The starting design was a 66-residue helical minibinder, modelled against a rhodanese domain-containing protein from Taibaiella.

Target sequence: MRILRNTGCYLLLLLLTTGIQATAQSAKGTGKWKAEQLISPEILAARIQSGEAANMLILNTGPVEDIPGAVHIGEVEKSANVKKLARFLDDQPRDKEIVIYCGCCPLSGCPNIEPAYKKLAQMKFTNFKILNMPQDLQEDWIDKGYPMPAKK

Starting binder sequence: MFFSRRQRRLFQRLYPNEQFRQRIDRIEYLRRNRAHSPHMRRYIRRLEERLYRKVLRFLRRRHHHQ

Co-folded model of the target and the binder:
């Protein structure tokens, strides 16, 4: 007596559960930054809340508060903080997923993004984006209800 | 920009209101801990101006409901 087993059907169903990570692209650029250089706050916040940001580096290159998991570099308008950034980045894999943010001024005129962006390019990183906060951390992150660290 | 003493007292009276509490707390934190750079001082002034405008809108709506 031969009984057919349904083991093959379960394997096919497992293949249909492939996680699709939606790589968010900003629909429009902000100032001189093109859409492909940007990541939306909504997408980054979702990755943080789901735990999917654990393999990313989130770099605070400005003067405002750290969002969860961020490494605080400080205002990269100051050359000492560009040096701090470079020291931190020196031992990182060059294909590491990296997000930088400022948050103190409109992104289009923020002096704390371009020095970090240029340093990443100079050091041959290939997978980095700017968090698209067109106004600031208050309007584009906190007011949206996105996560902040537990308070001091 | 620095708010007047009267304006700061107004913010303290509105502190129990949830819509203002987070902004007041954040501005106070930033003033104490992050006001070292000119960019940050300009940012704090901008946050204070936004808070004041929100307060004025709130007070106008209360007037209309009375």
């Amino acid at each position: 007596m031969r009984i057919l087993r349904n083991t093959g059907c379960y394997l096919l169903l497992l293949l249909l559960t492939t996680g699709i990570q939606a790589t968010a692209q900003s629909a429009k650029g902000t100032g001189k930054w093109k859409a492909e250089q940007l990541i939306s706050p909504e997408i980054l916040a979702a990755r943080i809340q789901s735990g999917e940001a654990a393999n990313m580096l989130i770099l605070n290159t400005g003067p405002v508060e750290d969002i969860p998991g961020a490494v605080h570099i400080g205002e990269v308008e100051k050359s000492a903080n560009v040096k701090k950034l470079a020291r931190f980045l020196d031992d990182q894999p060059r294909d590491k997923e990296i997000v930088i943010y400022c948050g103190c001024c409109p992104l289009s005129g923020c002096p704390n993004i371009e020095p970090a962006y240029k340093k990443l390019a100079q050091m041959k990183f290939t997978n980095f984006k700017i968090l698209n906060m067109p106004q600031d951390l208050q309007e584009d992150w906190i007011d949206k209800g996105y996560p902040m660290p537990a308070k001091k | 920009m620095f708010f007047s003493r009267r304006q700061r007292r107004l913010f303290q009276r509105l502190y129990p209101n949830e819509q203002f509490r987070q902004r007041i707390d954040r501005i106070e934190y930033l003033r104490r801990n992050r006001a070292h750079s000119p960019h940050m001082r300009r940012y704090i002034r901008r946050l204070e101006e936004r808070l004041y405008r929100k307060v004025l809108r709130f007070l106008r709506r209360r007037h209309h409901h009375q």

The binder rested on its second and third helices and the loop between them. In helix 2, Q22 and R26 hydrogen-bonded to target Q138 and packed against target I142, while R23 and R26 formed salt bridges with target D143 and E65, respectively. In the loop, R34 hydrogen-bonded to the backbone of target P63 and V64, and S37 to target E75. Helix 3 laid H39, M40, Y43 and L47 against the surface, with R46 and R50 pairing with target D136 and R50 also with target E139.

All structures and outcomes here are computational predictions, untested by experiment. Each variant was compared with the parent, the best design up to that point. Residues belong to the binder unless marked as the target's.

## Variant 1: Position 22

With Q22→W, predicted affinity fell sharply. Tryptophan still packed against target I142 but lost the hydrogen bond to target Q138. The position appears to value a polar partner for that glutamine over extra hydrophobic surface.

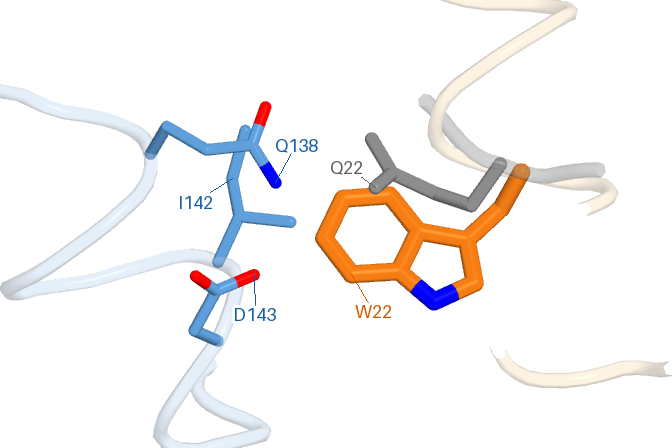
Q22→W beside target Q138, I142 and D143, with the old side chain gray, the new one orange and the target's residues blue. In every panel, a dashed line is a polar contact in that particular model; the text goes by what most predictions agree on, which may be fewer bonds.

## Variant 2: Helices 2 and 3

R26→S + Y43→L + L47→I + R50→D gave a much poorer predicted binder that could not be placed reliably. Serine is too short to replace R26's salt bridge to target E65, and aspartate would put negative charge near target D136 and E139. Both are plausible costs, though neither was isolated.

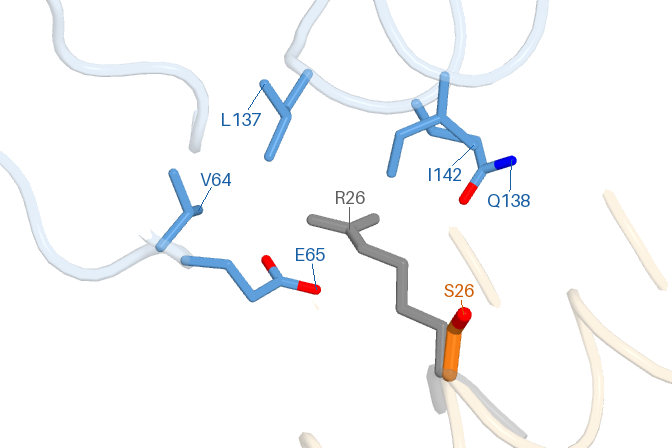
R26→S, overlaid on the parent's pose, near target E65, Q138 and I142.

## Variant 3: Helix 2 and the following loop

Predicted affinity decreased steeply with Y29→E + L30→E + R34→H + S37→H, and the binding pose became uncertain. The new glutamates replaced residues that grazed target E65, which could invite repulsion. The histidines may also have failed to reproduce the loop's hydrogen bonds.

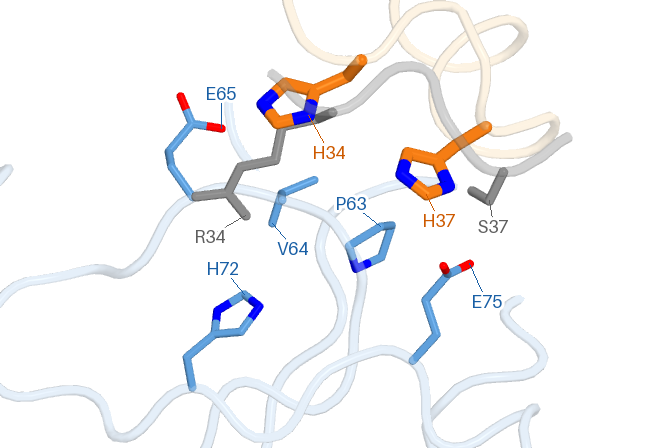
R34→H and S37→H near target P63, V64, H72 and E75.

## Variant 4: Positions 30, 37, 46 and 47

L30→V + S37→Y + R46→Y + L47→F lowered predicted affinity greatly, leaving no dependable pose. Tyrosine cannot supply R46's salt bridge to target D136, and the added rings might have crowded the interface, but the responsible change could not be identified.

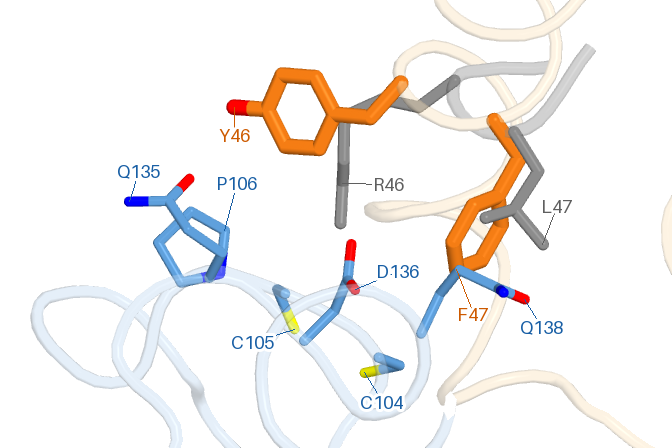
R46→Y and L47→F, overlaid on the parent's pose, near target C104, D136 and Q138.

## Variant 5: Position 43

Y43→L raised predicted affinity. Tyrosine had packed against target V64, C104 and D136, whereas leucine kept only D136, and nearby H39 gained packing against target C105. The smaller side chain may have let helix 3 settle more comfortably, despite touching less itself. This variant became the parent.

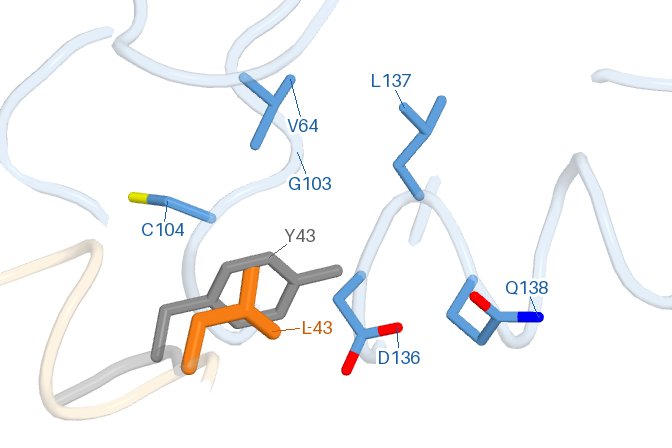
Y43→L among target V64, C104, D136 and Q138.

## Variant 6: Position 38

After P38→R, predicted affinity was essentially unchanged. Neither residue, near the start of helix 3, made lasting contact with the target. Positive charge without a partner seemed to add little, and the parent was kept.

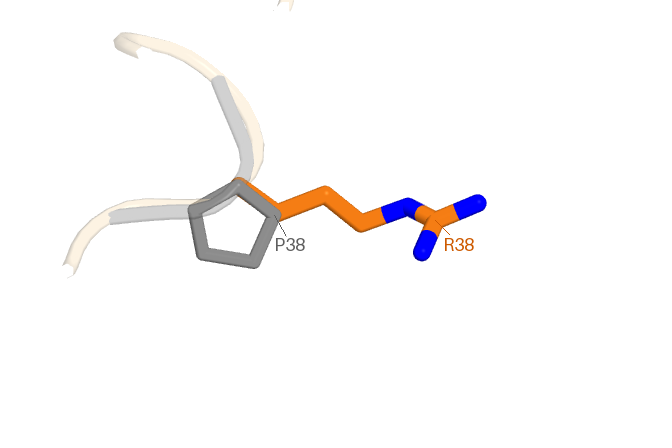
P38→R, with no target residue close enough to draw.

## Variant 7: Positions 22, 40, 46 and 50

Q22→N + M40→L + R46→Y + R50→K made a poorer predicted binder. N22 kept the hydrogen bond to target Q138 but lost target I142, and L40 lost target V64. K50 preserved the salt bridges, while Y46 exchanged its own for a hydrogen bond to target D136 and packing along target C104 to P106. Elsewhere, R23 and H39 gained packing, but R34 and S37 lost their hydrogen bonds. The new packing apparently did not make up for the losses.

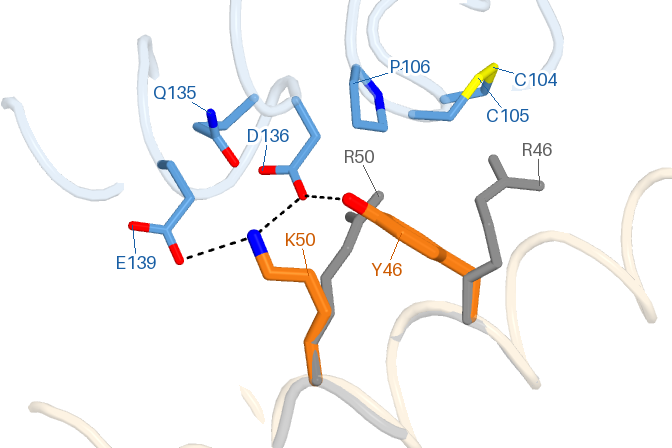
R46→Y and R50→K near target C104, P106, D136 and E139, with the parent overlaid on the variant's pose.

## Variant 8: Position 18

E18→P left predicted affinity about level. This loop position made no consistent target contact before or after, and the loss of R50's packing against target E139 had no evident cost. The change was not retained.

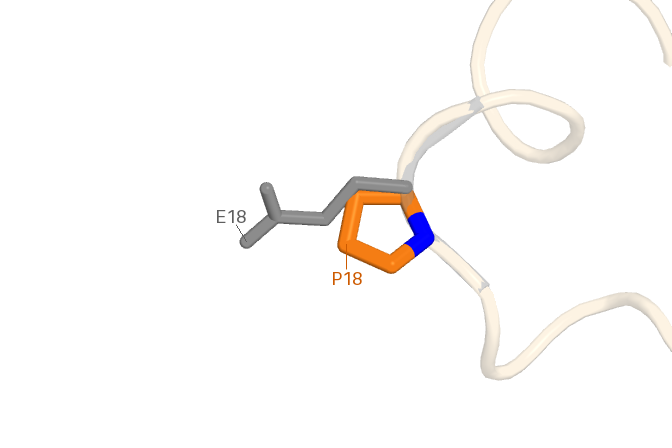
E18→P, with no target residue near enough to show.

## Variant 9: Positions 3, 14, 15 and 55

With F3→H + L14→Y + Y15→R + V55→I, predicted affinity increased. None of these positions held steady contact with the target, although R34 gained packing against target E65. An indirect effect on the binder's fold is possible, but the contacts do not explain the gain or single out a change. All four were carried into the new parent.

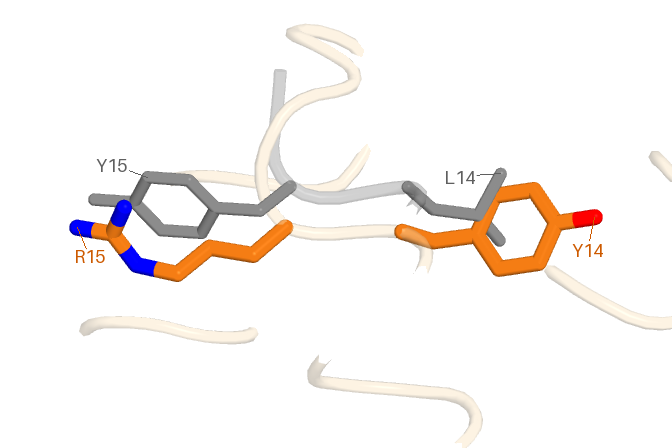
Y15→R and L14→Y, with no target residue within drawing range.

## Variant 10: Position 30

L30→V caused a large fall in predicted affinity, and no reliable pose emerged. Leucine had only brushed target E65, so direct contact hardly explains this. Valine branches close to the backbone and suits helices less well, so it may have disturbed helix 2 or its internal packing.

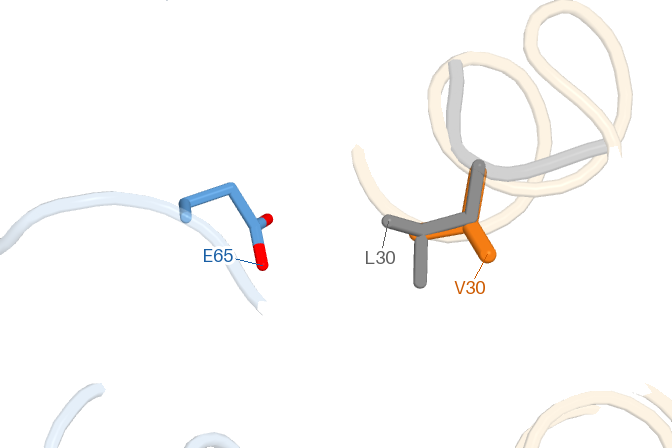
L30→V, overlaid on the parent's pose, beside target E65.

## Variant 11: Positions 23, 26, 34 and 43

R23→A + R26→E + R34→S + L43→F produced a far poorer predicted binder with an unsettled pose. It removed the arginines that engaged target D143, E65 and the P63–V64 backbone, and put an acid where R26 had paired with target E65. Lost charge complementarity probably contributed, though the new ring could also have mattered.

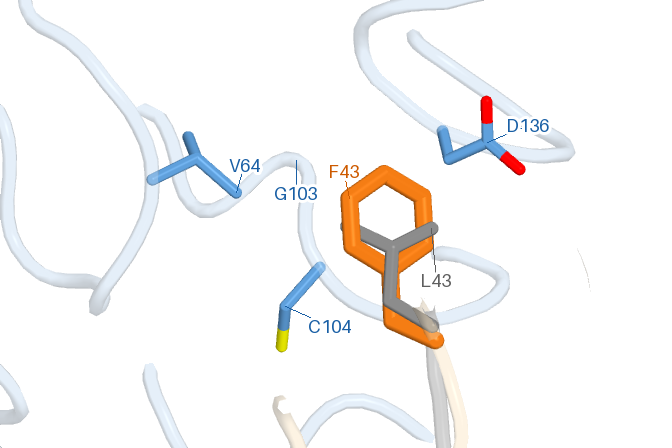
L43→F, overlaid on the parent's pose, near target V64, C104 and D136.

## Variant 12: Positions 7, 34, 40 and 56

Predicted affinity held roughly steady with Q7→H + R34→Y + M40→A + L56→Q. Y34 retained the backbone hydrogen bond to target V64 and packed against target P63, V64 and H72, while A40 touched only target P63. Y29 and S37 also gained packing, and positions 7 and 56 stayed clear of the interface. The ring may have compensated for the shortened methionine and the lost arginine contacts. The parent remained in place.

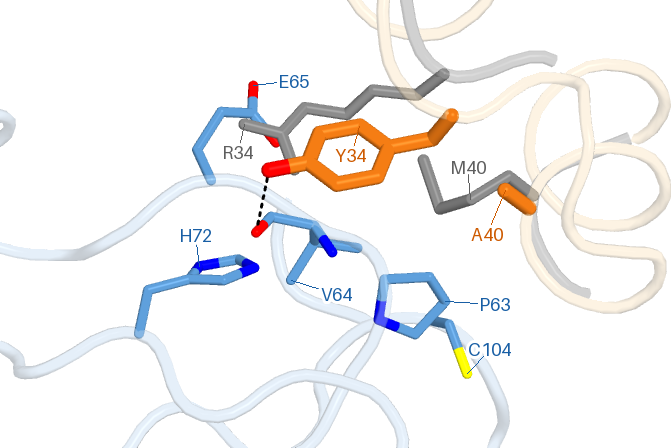
R34→Y and M40→A near target P63, V64, E65 and H72.

## Variant 13: Positions 26, 29, 46 and 50

R26→Y + Y29→L + R46→K + R50→E sent predicted affinity sharply down, with no trustworthy placement. Lysine preserved the charge at 46, but tyrosine removed the charge facing target E65, and glutamate reversed the one facing target D136 and E139. Either could have weakened the match to this acidic surface.

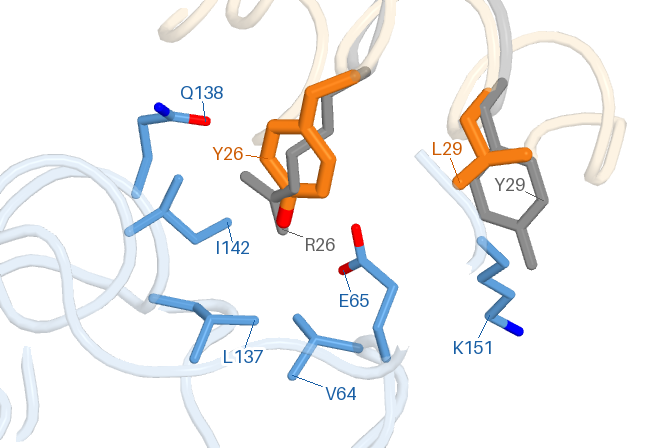
R26→Y and Y29→L, overlaid on the parent's pose, near target E65, Q138, I142 and K151.

## Variant 14: Position 43

L43→F alone made a much poorer predicted binder. Phenylalanine reached target V64 and C104 as well as D136, much as the original tyrosine had. However, R34 lost its packing on target E65, S37 its hydrogen bond to target E75, and H39 its packing on target C104. A ring here may gain local contact by shifting its neighbors out of position.

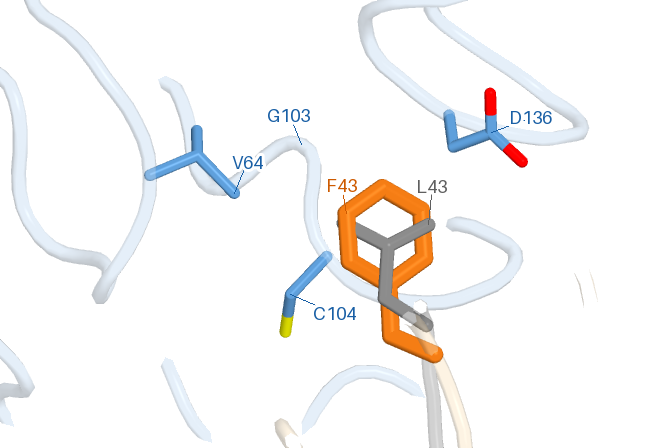
L43→F among target V64, G103, C104 and D136.

## Variant 15: Positions 12, 22, 25 and 43

Q12→R + Q22→R + D25→E + L43→Y decreased predicted affinity greatly. R22 lost hold of target Q138 and I142, while positions 12 and 25 remained out of steady contact. Y43 regained target V64 and C104 and hydrogen-bonded to the backbone of target Q138, but R34 and H39 again lost packing. Earlier single changes cast suspicion on both 22 and 43.

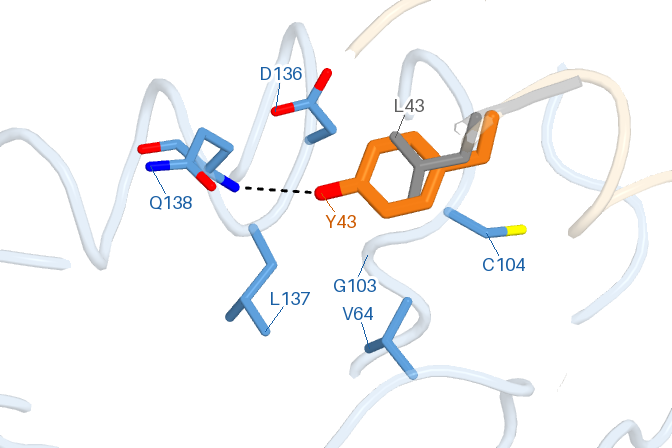
L43→Y near target V64, C104, D136 and Q138.

## Variant 16: Position 26

With R26→Y alone, predicted affinity dropped steeply and the pose could no longer be resolved. Arginine had combined a salt bridge to target E65, a hydrogen bond to target Q138 and packing against target I142. A neutral, rigid ring probably cannot cover all these roles. This change may also have been enough to account for variant 13.

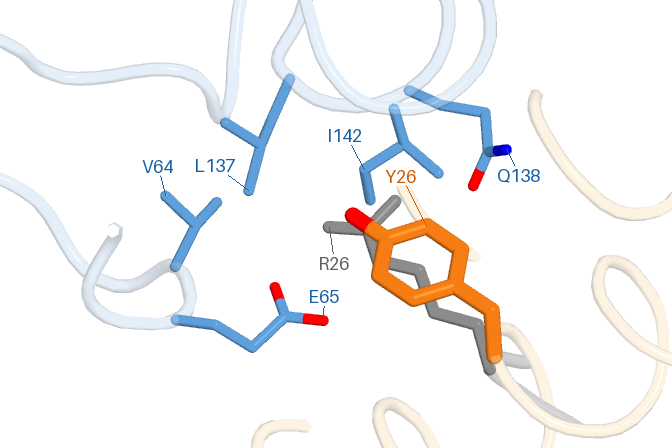
R26→Y, overlaid on the parent's pose, near target E65, Q138 and I142.

## Variant 17: Positions 26, 34, 37 and 47

R26→N + R34→L + S37→L + L47→V was a far poorer predicted binder and lacked a convincing pose. Asparagine has neither the reach nor the charge of R26, and leucine side chains cannot make the loop's hydrogen bonds. Valine also offered less surface to target Q138. These possible costs could not be separated.

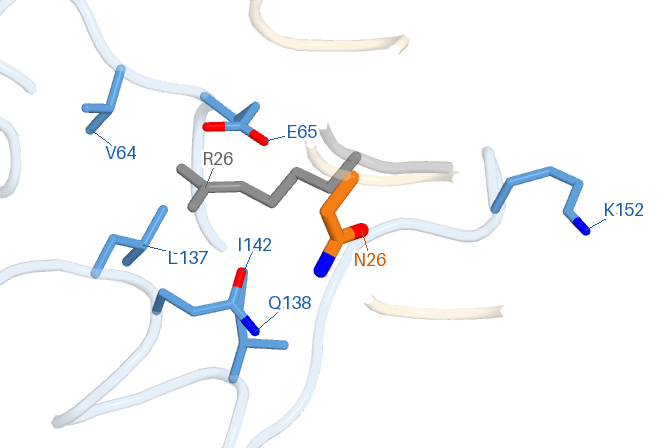
R26→N, overlaid on the parent's pose, near target V64, E65, Q138 and I142.

## Variant 18: Positions 25, 26, 34 and 46

Predicted affinity fell heavily with D25→N + R26→M + R34→Q + R46→A, and the placement was again unreliable. Methionine offers length without charge, so it could not preserve the salt bridge to target E65, while alanine gave up the one to target D136. The result fits a need for positive charge, without isolating any one arginine.

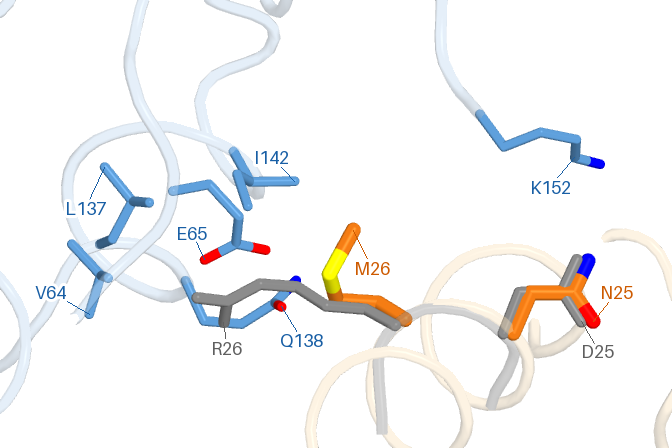
R26→M and D25→N, overlaid on the parent's pose, near target E65, Q138 and I142.

## The resulting design

The best design was variant 9, carrying F3→H + L14→Y + Y15→R + Y43→L + V55→I. It was a better predicted binder than the starting design, with a confidently modelled interface.

Final binder sequence: MFHSRRQRRLFQRYRPNEQFRQRIDRIEYLRRNRAHSPHMRRLIRRLEERLYRKILRFLRRRHHHQ

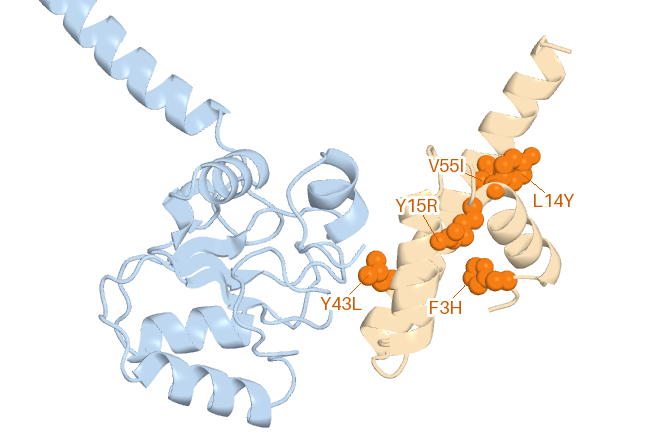
The final complex, with the target pale blue, the binder pale orange and the side chains that differ from the start shown as orange spheres.

## What this target wants

The predictions favor a binder that meets the target's acidic residues with long, positive side chains. R26 has the clearest support, linking target E65, Q138 and I142; every variant that replaced it fared far worse. R23 faces target D143, R46 faces target D136, and R50 faces target D136 and E139, though none was changed alone.

Single changes also favor glutamine at 22, where it hydrogen-bonds to target Q138, leucine over valine at 30, and leucine over an aromatic ring at 43. Around these, the modelled interface uses hydrogen bonds from R34, S37 and H39 and packing from M40 and L47. There is some latitude near target P63 and V64, where tyrosine at 34 and alanine at 40 were tolerated together.

The predictions argue against placing acids opposite the target's acids, removing several interface arginines at once, and adding bulk that gains local contact at the expense of neighboring interactions.